The N-terminal domain-containing co-chaperone DjlA from Oscillatoriales offers its binder a helical surface of mixed character. Met14, Trp17, Ala18, Ala21, Cys22, Ala35, Val36 and Met39 form a largely nonpolar patch, while Asp25, Glu27 and Glu32 bring negative charge to its edge and Lys38 a positive one. A binder must therefore cover greasy helix faces and also answer charged groups close by. The binder here is a nanobody, whose residues are numbered sequentially along the chain. Every structure and every outcome below is computed, not measured.

Target sequence: MSRSSIVQKAKKGMIYWAIKACSADAEYNNQEKAAVRKMAGLMGVSEQIVEEIEAVIIEEQKLKEKRNALVYDSTVLWE

Starting nanobody: DVQLQASGGGSVQAGGSLRLSCVASQNILLFFVLGWYRQVPGSQRERVALILFGEPFYAGSVEGRFTISRDNAKNSIYLQMNNLKPEDSAVYYCRAAGPESYWGQGTQVTVSS

The two are predicted to dock like this:
């Protein structure tokens, strides 16, 4: 893996963890979305990549909610 | 392993000011998100202010009254709270987040009318 490829993955990772931190404990609002996009532009991470990362985080949240709902359903199975 | 030490809480009358401090055991430049949160017993923790990639953001209820800042040389994060209201009473927690998320122990703020 080239040095350029390693740096690009690191930049995408920074964007991912920043969005995840903003959205895990509170609403990820339009002002924060704008700040992420400004930083992504400075780092050379495209708008399409930012949108893909945001979509992944939304799907992670949905999967977590589904898992939690299923846990309550499985406690019913014990009775 | 990162430790955050929060301080500066106390009791004040409405209209008063307090300045919260949070000292990190590691270089705060390692974190993408630095923030202050608060919690009233029986409620969910609420985000009050954060620095995201160096830019400050505030909850609507505190905008214009609170200022988040940092001092990189002191590995410290601050929350200047002005024109305090009784509804600002809570335990305040600082946060530093990168790939891992770290929290301070909290400092109590009590605002009496």
């Amino acid at each position: 893996m080239s040095r350029s490829s390693i740096v690009q993955k690191a930049k995408k990772g920074m964007i991912y963890w920043a969005i995840k931190a903003c959205s895990a404990d509170a609403e990820y609002n339009n002002q924060e979305k704008a700040a992420v996009r400004k930083m992504a532009g400075l780092m050379g991470v495209s708008e399409q990549i930012v949108e893909e990362i945001e979509a992944v985080i939304i799907e992670e949240q949905k999967l977590k909610e589904k898992r939690n709902a299923l846990v309550y359903d499985s406690t019913v199975l014990w009775e | 392993d990162v430790q955050l030490q929060a301080s500066g809480g106390g009791s004040v009358q409405a209209g008063g000011s307090l300045r919260l401090s949070c000292v990190a055991s590691q270089n705060i430049l390692l974190f993408f998100v630095l923030g202050w949160y608060r919690q009233v017993p029986g409620s969910q923790r609420e985000r009050v202010a954060l620095i995201l990639f160096g830019e400050p953001f505030y909850a609507g209820s505190v905008e214009g009254r609170f200022t988040i800042s940092r001092d990189n040389a002191k590995n410290s994060i601050y929350l200047q709270m002005n024109n305090l209201k009784p509804e600002d009473s809570a335990v305040y927690y600082c946060r530093a987040a990168g790939p891992e998320s770290y929290w301070g122990q909290g400092t109590q703020v009590t605002v009496s009318s």

At the outset, the nanobody's Phe32, in CDR1, lies against the target's Met14 and Trp17, and Phe53, in CDR2, covers Ile15, Ala18 and Met39. Arg47, in the framework, and Arg95, in CDR3, reach the acidic residues. This design is the first reference.

The first round combines L29S in CDR1 with L50K in CDR2. Leu29 has no lasting contact with the target, and Leu50 only grazes Cys22 and Glu32. If we introduce this pair, what we will see is tighter predicted binding, and the double mutant becomes the reference. Lys50 forms salt bridges with Asp25 and Glu32 and a hydrogen bond to the backbone of Glu27, whereas Ser29 remains without a contact. The likely reason is charge: a lysine suits this acidic edge better than a leucine does. The two mutations arrive together, however, so the share of L29S stays unknown.

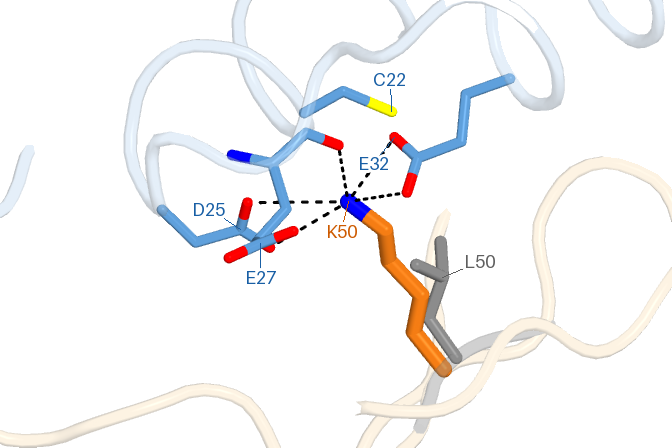
L50K, with the old side chain in gray, the new one in orange and the target's Cys22, Asp25, Glu27 and Glu32 in blue. Dashes in these pictures mark polar contacts in a single prediction; only those that persist from model to model count as bonds in the text.

The second round joins F57Q in CDR2 to S101K in CDR3. Phe57 rests on Gln31, Glu32 and Ala35 of the target, and Ser101 makes slight contact with Glu79. F57Q and S101K vs. the reference (predicted binding): a large advantage to the reference, which is kept. Gln57 hydrogen-bonds to the backbone of Gln31 but no longer covers Glu32 or Ala35, and Lys101 settles against Ala24. Arg95 also loses its hydrogen bond to the backbone of Ala21. The polar glutamine probably replaces too little of the nonpolar contact that phenylalanine provides.

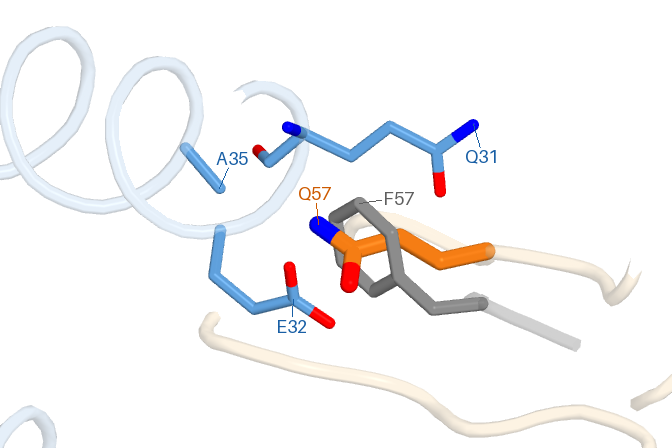
F57Q beside the target's Gln31, Glu32 and Ala35.

The third round tests F57K together with R95Y. Phe57 has the contacts just described; Arg95 hydrogen-bonds to the backbone of Ala21 and forms a salt bridge with Asp25. Our model suggests that F57K and R95Y together strongly hinder recognition of the target, so the reference stands. The variant's placement is too uncertain for its new contacts to be read. One plausible factor is that lysine puts a charge where phenylalanine offers nonpolar surface.

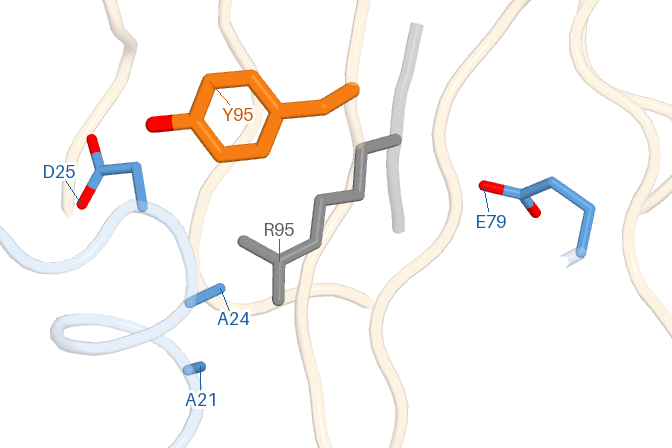
R95Y beside the target's Ala21, Ala24, Asp25 and Glu79.

The fourth round makes two conservative changes, V33I in CDR1 and L52I in CDR2. Val33 touches Ala21, and Leu52 covers Cys22 and Glu32. Note on V33I and L52I: predicted binding goes down, and the reference is unchanged. Ile33 reaches Cys22 as well as Ala21, and Ile52 keeps both partners of the leucine. Elsewhere, Glu55 gains a salt bridge with Lys38 while Lys50 loses its hydrogen bond to the backbone of Glu27. This mixed balance does not clearly explain the drop.

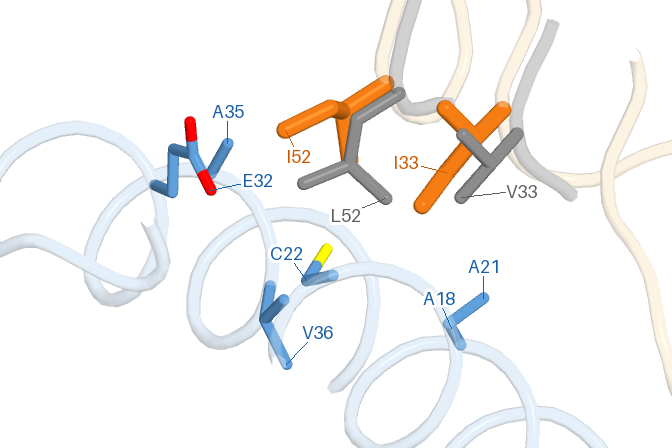
V33I and L52I beside the target's Ala18, Ala21, Cys22, Glu32, Ala35 and Val36.

The fifth round pairs F57I with P99Y in CDR3. Phe57 still covers Gln31, Glu32 and Ala35, and Pro99 sits against Trp17. If we introduce these two mutations, what we will see is tighter predicted binding, and the variant becomes the new reference. Ile57 retains Gln31 and Glu32, while Leu52 and Glu55 now contact Ala35 and Glu55 pairs with Lys38. Tyr99 keeps the contact with Trp17, and its aromatic ring may suit that partner better than proline does, though the gain cannot be divided between the two mutations.

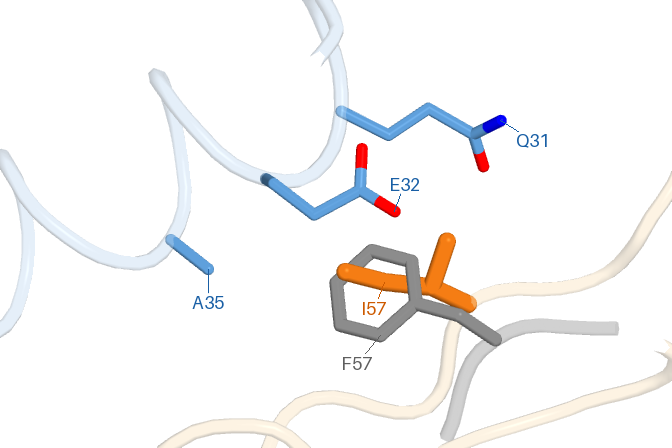
F57I beside the target's Gln31, Glu32 and Ala35.

The sixth round carries four mutations: V33T, L52I, E55D and Y58F. In the reference, Val33 lightly touches Ala18, Ala21 and Cys22; Leu52 covers Cys22, Glu32 and Ala35; Glu55 contacts Ala35 and forms a salt bridge with Lys38; Tyr58 brushes Gln31. The set vs. the reference (predicted binding): a large advantage to the reference, which remains in place. Thr33 keeps only a faint contact with Cys22, Ile52 loses Cys22, and Asp55 holds Lys38 but not Ala35. Phe58 hydrogen-bonds to Gln31 through its own backbone. The general loss of nonpolar contact may account for the result, but no single mutation can be blamed.

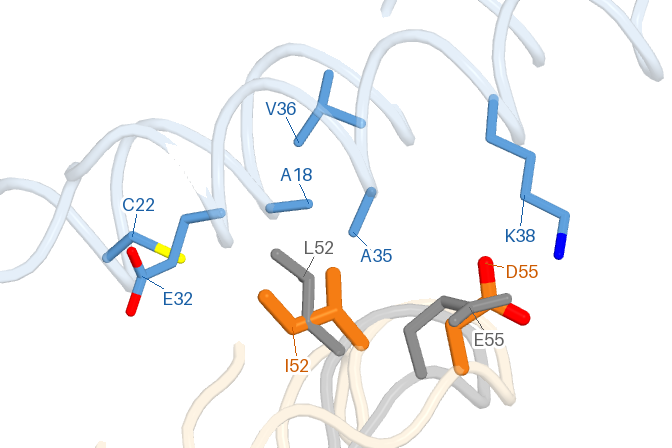
L52I and E55D beside the target's Ala18, Cys22, Glu32, Ala35, Val36 and Lys38.

The seventh round consists of L52F and G98D, the latter in CDR3. Leu52 covers Cys22, Glu32 and Ala35, and Gly98 lightly meets Trp17. Our model suggests that this pair hinders recognition of the target, and the reference is retained. Yet Phe52 adds Ala18 and Val36 to the leucine's partners, and Asp98 brushes Ala21 as well as Trp17. Phe53 does lose Ile15, but the contacts as a whole do not explain the lower ranking.

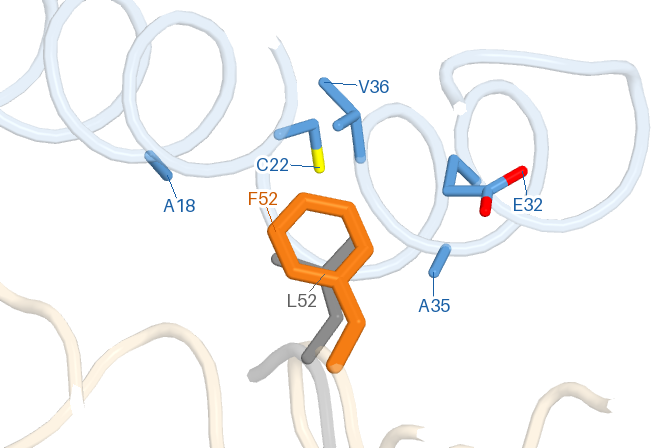
L52F beside the target's Ala18, Cys22, Glu32, Ala35 and Val36.

The eighth round restores three earlier residues or their like: S29L, K50L and Y99P return to the starting identities, and I57N is new. Ser29 has no lasting contact, Lys50 engages Asp25, Glu27 and Glu32, Ile57 covers Gln31 and Glu32, and Tyr99 lies against Trp17. Note on this quartet: predicted binding goes down sharply, and the reference holds. The pose is too uncertain to supply new contacts. Losing the positive charge of Lys50 beside three acidic residues is a reasonable partial explanation.

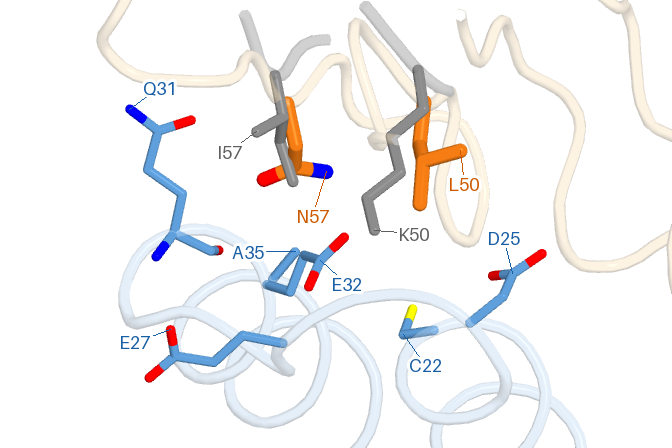
K50L and I57N beside the target's Cys22, Asp25, Glu27, Gln31, Glu32 and Ala35.

The ninth round changes two neighbors in CDR2, L52R and I57Y. Leu52 touches Cys22, Glu32 and Ala35; Ile57 touches Gln31 and Glu32. If we introduce L52R and I57Y, what we will see is much looser predicted binding, so neither is carried forward. Again the variant has no reliable placement. Arginine at position 52 probably sets a charge against a partly nonpolar surface, although Glu32 is also near.

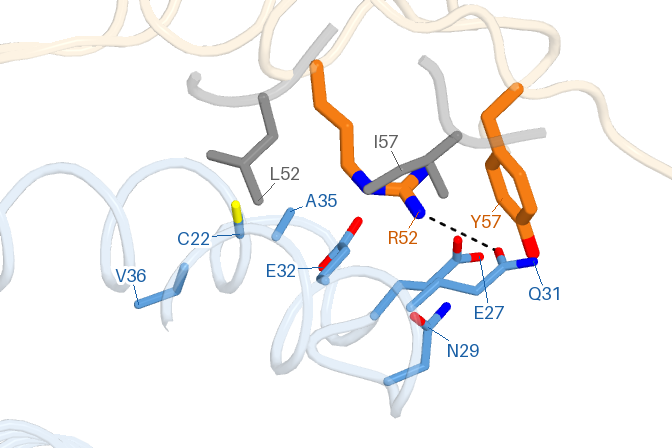
L52R and I57Y beside the target's Cys22, Glu27, Asn29, Gln31, Glu32, Ala35 and Val36.

The tenth round combines K50N with F53Y. Lys50 makes its salt bridges with Asp25 and Glu32 and its bond to the backbone of Glu27, and Phe53 covers Met14, Ile15, Ala18, Val36 and Met39. K50N and F53Y vs. the reference (predicted binding): a large advantage to the reference, which stays. No new contacts can be assigned with confidence. Asparagine is neutral and cannot replace the lysine's salt bridges, which may be part of the cause.

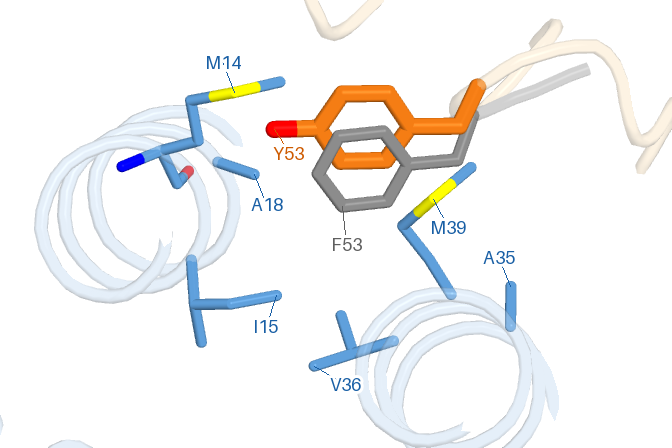
F53Y, laid onto the earlier design's pose, beside the target's Met14, Ile15, Ala18, Ala35, Val36 and Met39.

The eleventh round contains K50L, G54I, I57L and Y99G. Lys50 has the acidic partners already named, Gly54 lacks a steady contact, Ile57 covers Gln31 and Glu32, and Tyr99 rests on Trp17. Our model suggests that the four together hinder recognition of the target, and the reference is kept. Ile54 gains Met39 and Leu57 gains Ala35, but Leu50 only skims Glu32 and Gly99 scarcely meets Trp17. The added nonpolar contacts apparently do not repay the lost charge pairing and aromatic contact.

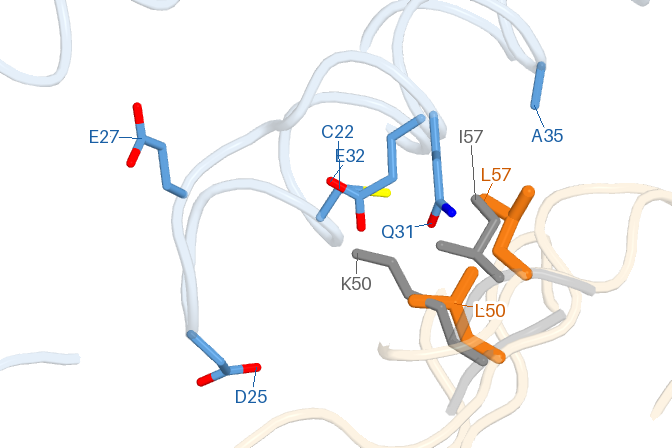
K50L and I57L beside the target's Cys22, Asp25, Glu27, Gln31, Glu32 and Ala35.

The twelfth round alters two aromatic residues, F32L and F53W. Phe32 lies on Met14, Trp17 and Ala18, and Phe53 on Met14, Ile15, Ala18, Val36 and Met39. Note on F32L and F53W: predicted binding goes down by a large margin, and the reference survives. Leu32 gives up Met14, while Trp53 gives up Ala18 and Val36. The bulkier tryptophan may fit this patch less well than phenylalanine, but the effects remain joined.

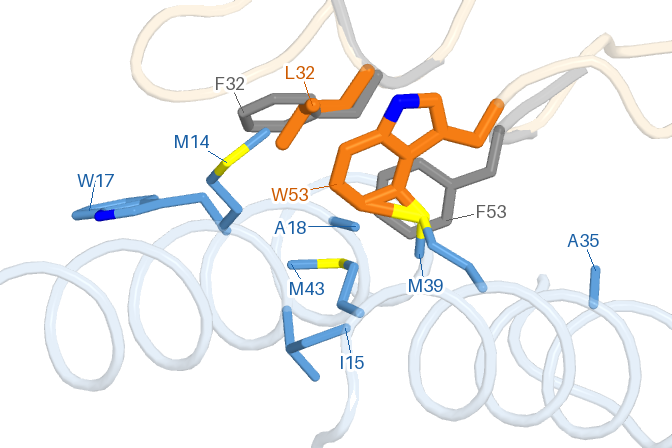
F32L and F53W beside the target's Met14, Ile15, Trp17, Ala18, Ala35, Met39 and Met43.

The thirteenth round brings F32Y, K50Y, Y58W and Y99P. Phe32 covers Met14, Trp17 and Ala18; Lys50 answers the acidic edge; Tyr58 grazes Gln31; Tyr99 sits on Trp17. If we introduce all four, what we will see is much looser predicted binding, and the reference is unchanged. Tyr32 loses its steady contacts, and Tyr50 keeps only Glu32, now through a hydrogen bond and packing. Trp58 hydrogen-bonds to Gln31 through its backbone, and Pro99 still meets Trp17. Arg47 also loses its salt bridge with Glu27. The missing charge at position 50 is one likely contributor.

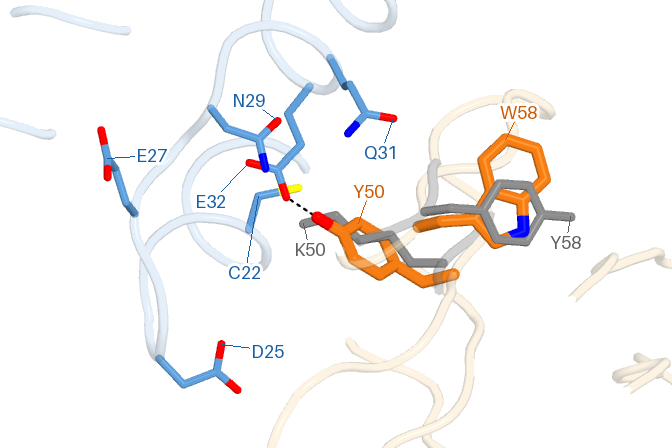
K50Y and Y58W beside the target's Cys22, Asp25, Glu27, Asn29, Gln31 and Glu32.

The fourteenth round takes up L52F and G98D again, now with G54T and S101D. Leu52 touches Cys22, Glu32 and Ala35, Gly98 brushes Trp17, and Gly54 and Ser101 have no steady contact. The four mutations vs. the reference (predicted binding): advantage to the variant, which becomes the reference. Phe52 again spans Ala18, Cys22, Glu32, Ala35 and Val36, and Lys50 adds a hydrogen bond to the backbone of Cys22, although Arg95 loses its salt bridge with Asp25. Set beside the seventh round, the result points to G54T and S101D, alone or together, as what turns the balance. Neither new residue has a steady contact, so the mechanism is unclear.

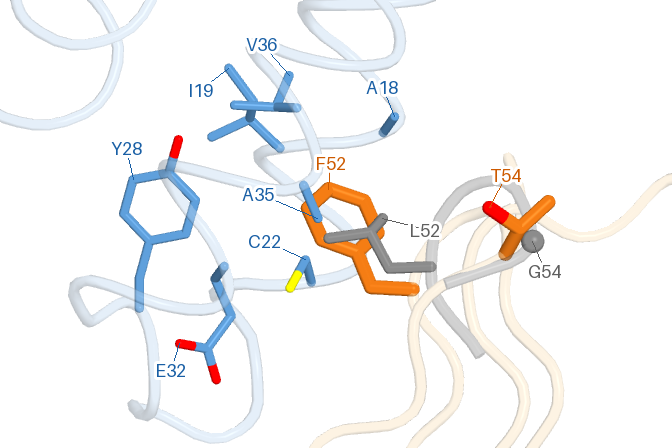
L52F and G54T beside the target's Ala18, Ile19, Cys22, Tyr28, Glu32, Ala35 and Val36.

The fifteenth round introduces F52Y and F53W. Phe52 has the broad contact just described, and Phe53 covers Ala18, Val36 and Met39. Our model suggests that this pair strongly hinders recognition of the target, so the reference stays. Tyr52 keeps every partner and even adds a hydrogen bond to the backbone of Ala18, while Trp53 loses Val36. Tryptophan's greater bulk is again a possible reason, but the contacts alone hardly account for so large a drop.

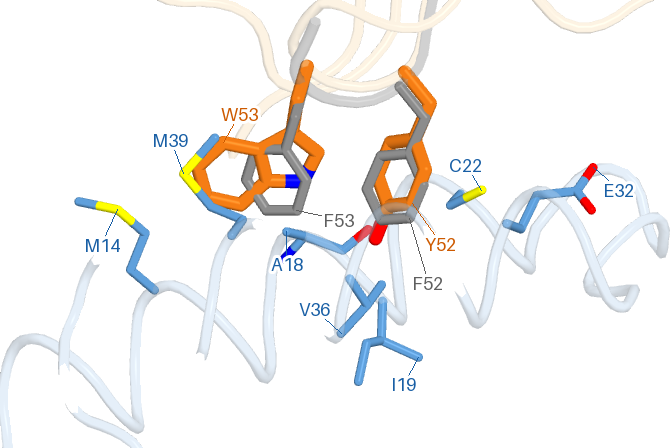
F52Y and F53W beside the target's Met14, Ala18, Ile19, Cys22, Glu32, Val36 and Met39.

The sixteenth round joins F52N to Y99L. Phe52 covers its five target residues, and Tyr99 lies against Trp17. Note on F52N and Y99L: predicted binding goes down sharply, and the reference is retained. The new pose cannot be trusted in detail. A small polar asparagine is probably a poor substitute for phenylalanine on this mostly nonpolar surface.

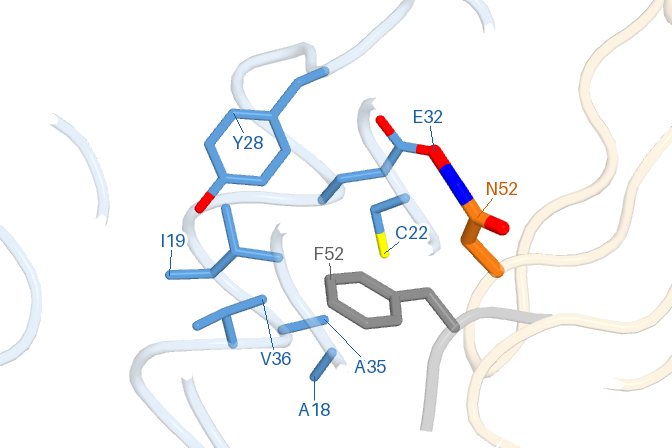
F52N beside the target's Ala18, Ile19, Cys22, Tyr28, Glu32, Ala35 and Val36.

The seventeenth round keeps Y99L and adds R95G, with Phe52 intact. Arg95 hydrogen-bonds to the backbone of Ala21, and Tyr99 touches Trp17. If we introduce R95G and Y99L, what we will see is much looser predicted binding, and the reference is not replaced. The placement is once more uncertain. Glycine has no side chain with which to make the arginine's hydrogen bond, a likely part of the loss.

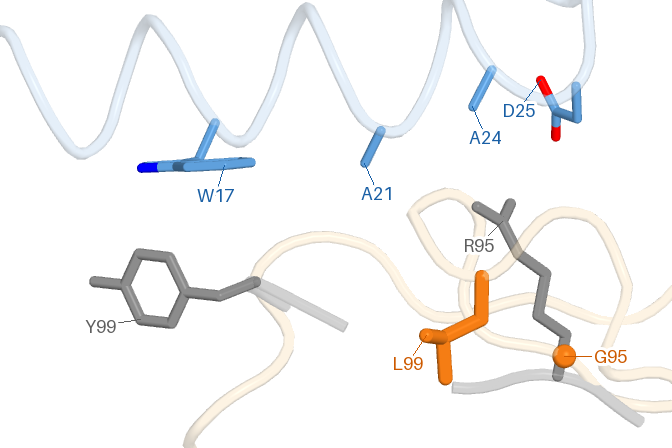
R95G and Y99L beside the target's Trp17, Ala21, Ala24 and Asp25.

The best design overall is thus the variant from the fourteenth round, which carries L29S, L50K, L52F, G54T, F57I, G98D, P99Y and S101D. Its predicted binding is far better than that of the starting nanobody.

Final nanobody: DVQLQASGGGSVQAGGSLRLSCVASQNISLFFVLGWYRQVPGSQRERVAKIFFTEPIYAGSVEGRFTISRDNAKNSIYLQMNNLKPEDSAVYYCRAADYEDYWGQGTQVTVSS

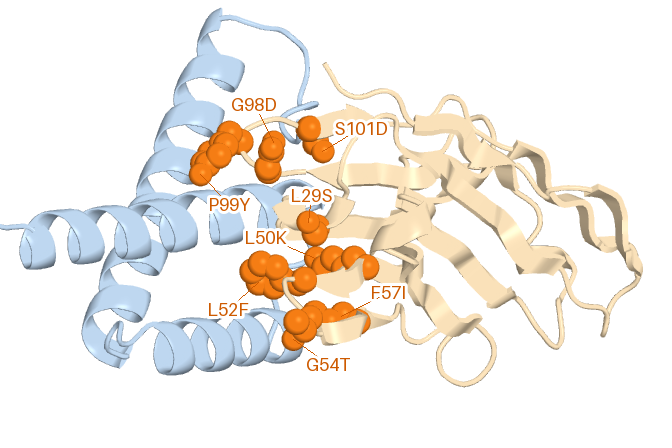
The whole final complex, with the target in pale blue, the binder in pale orange and the side chains that differ from the start as orange spheres.

Taken together, the predictions favor a binder that meets this target with a nonpolar center and a positively charged edge. Phenylalanines at positions 32, 52 and 53 cover the patch from Met14 to Met39; every replacement tried at 32 or 53 sits in a losing set, and at 52 the polar or charged choices fare badly. Phe52 itself succeeds only in company with G54T and S101D. Position 50 favors lysine, which answers Asp25, Glu27 and Glu32; leucine, asparagine and tyrosine all appear in weaker variants. Arg47 and Arg95 support the same edge, the latter chiefly through the backbone of Ala21 in the final design, and Glu55 pairs with Lys38. Position 57 favors isoleucine over the polar or charged side chains tried, and position 99 favors tyrosine against Trp17. What the predictions advise against is removing the charge at 50, placing polar groups on the nonpolar patch, or enlarging Phe53 to tryptophan. Because every round changes at least two residues, these remain preferences to test one mutation at a time.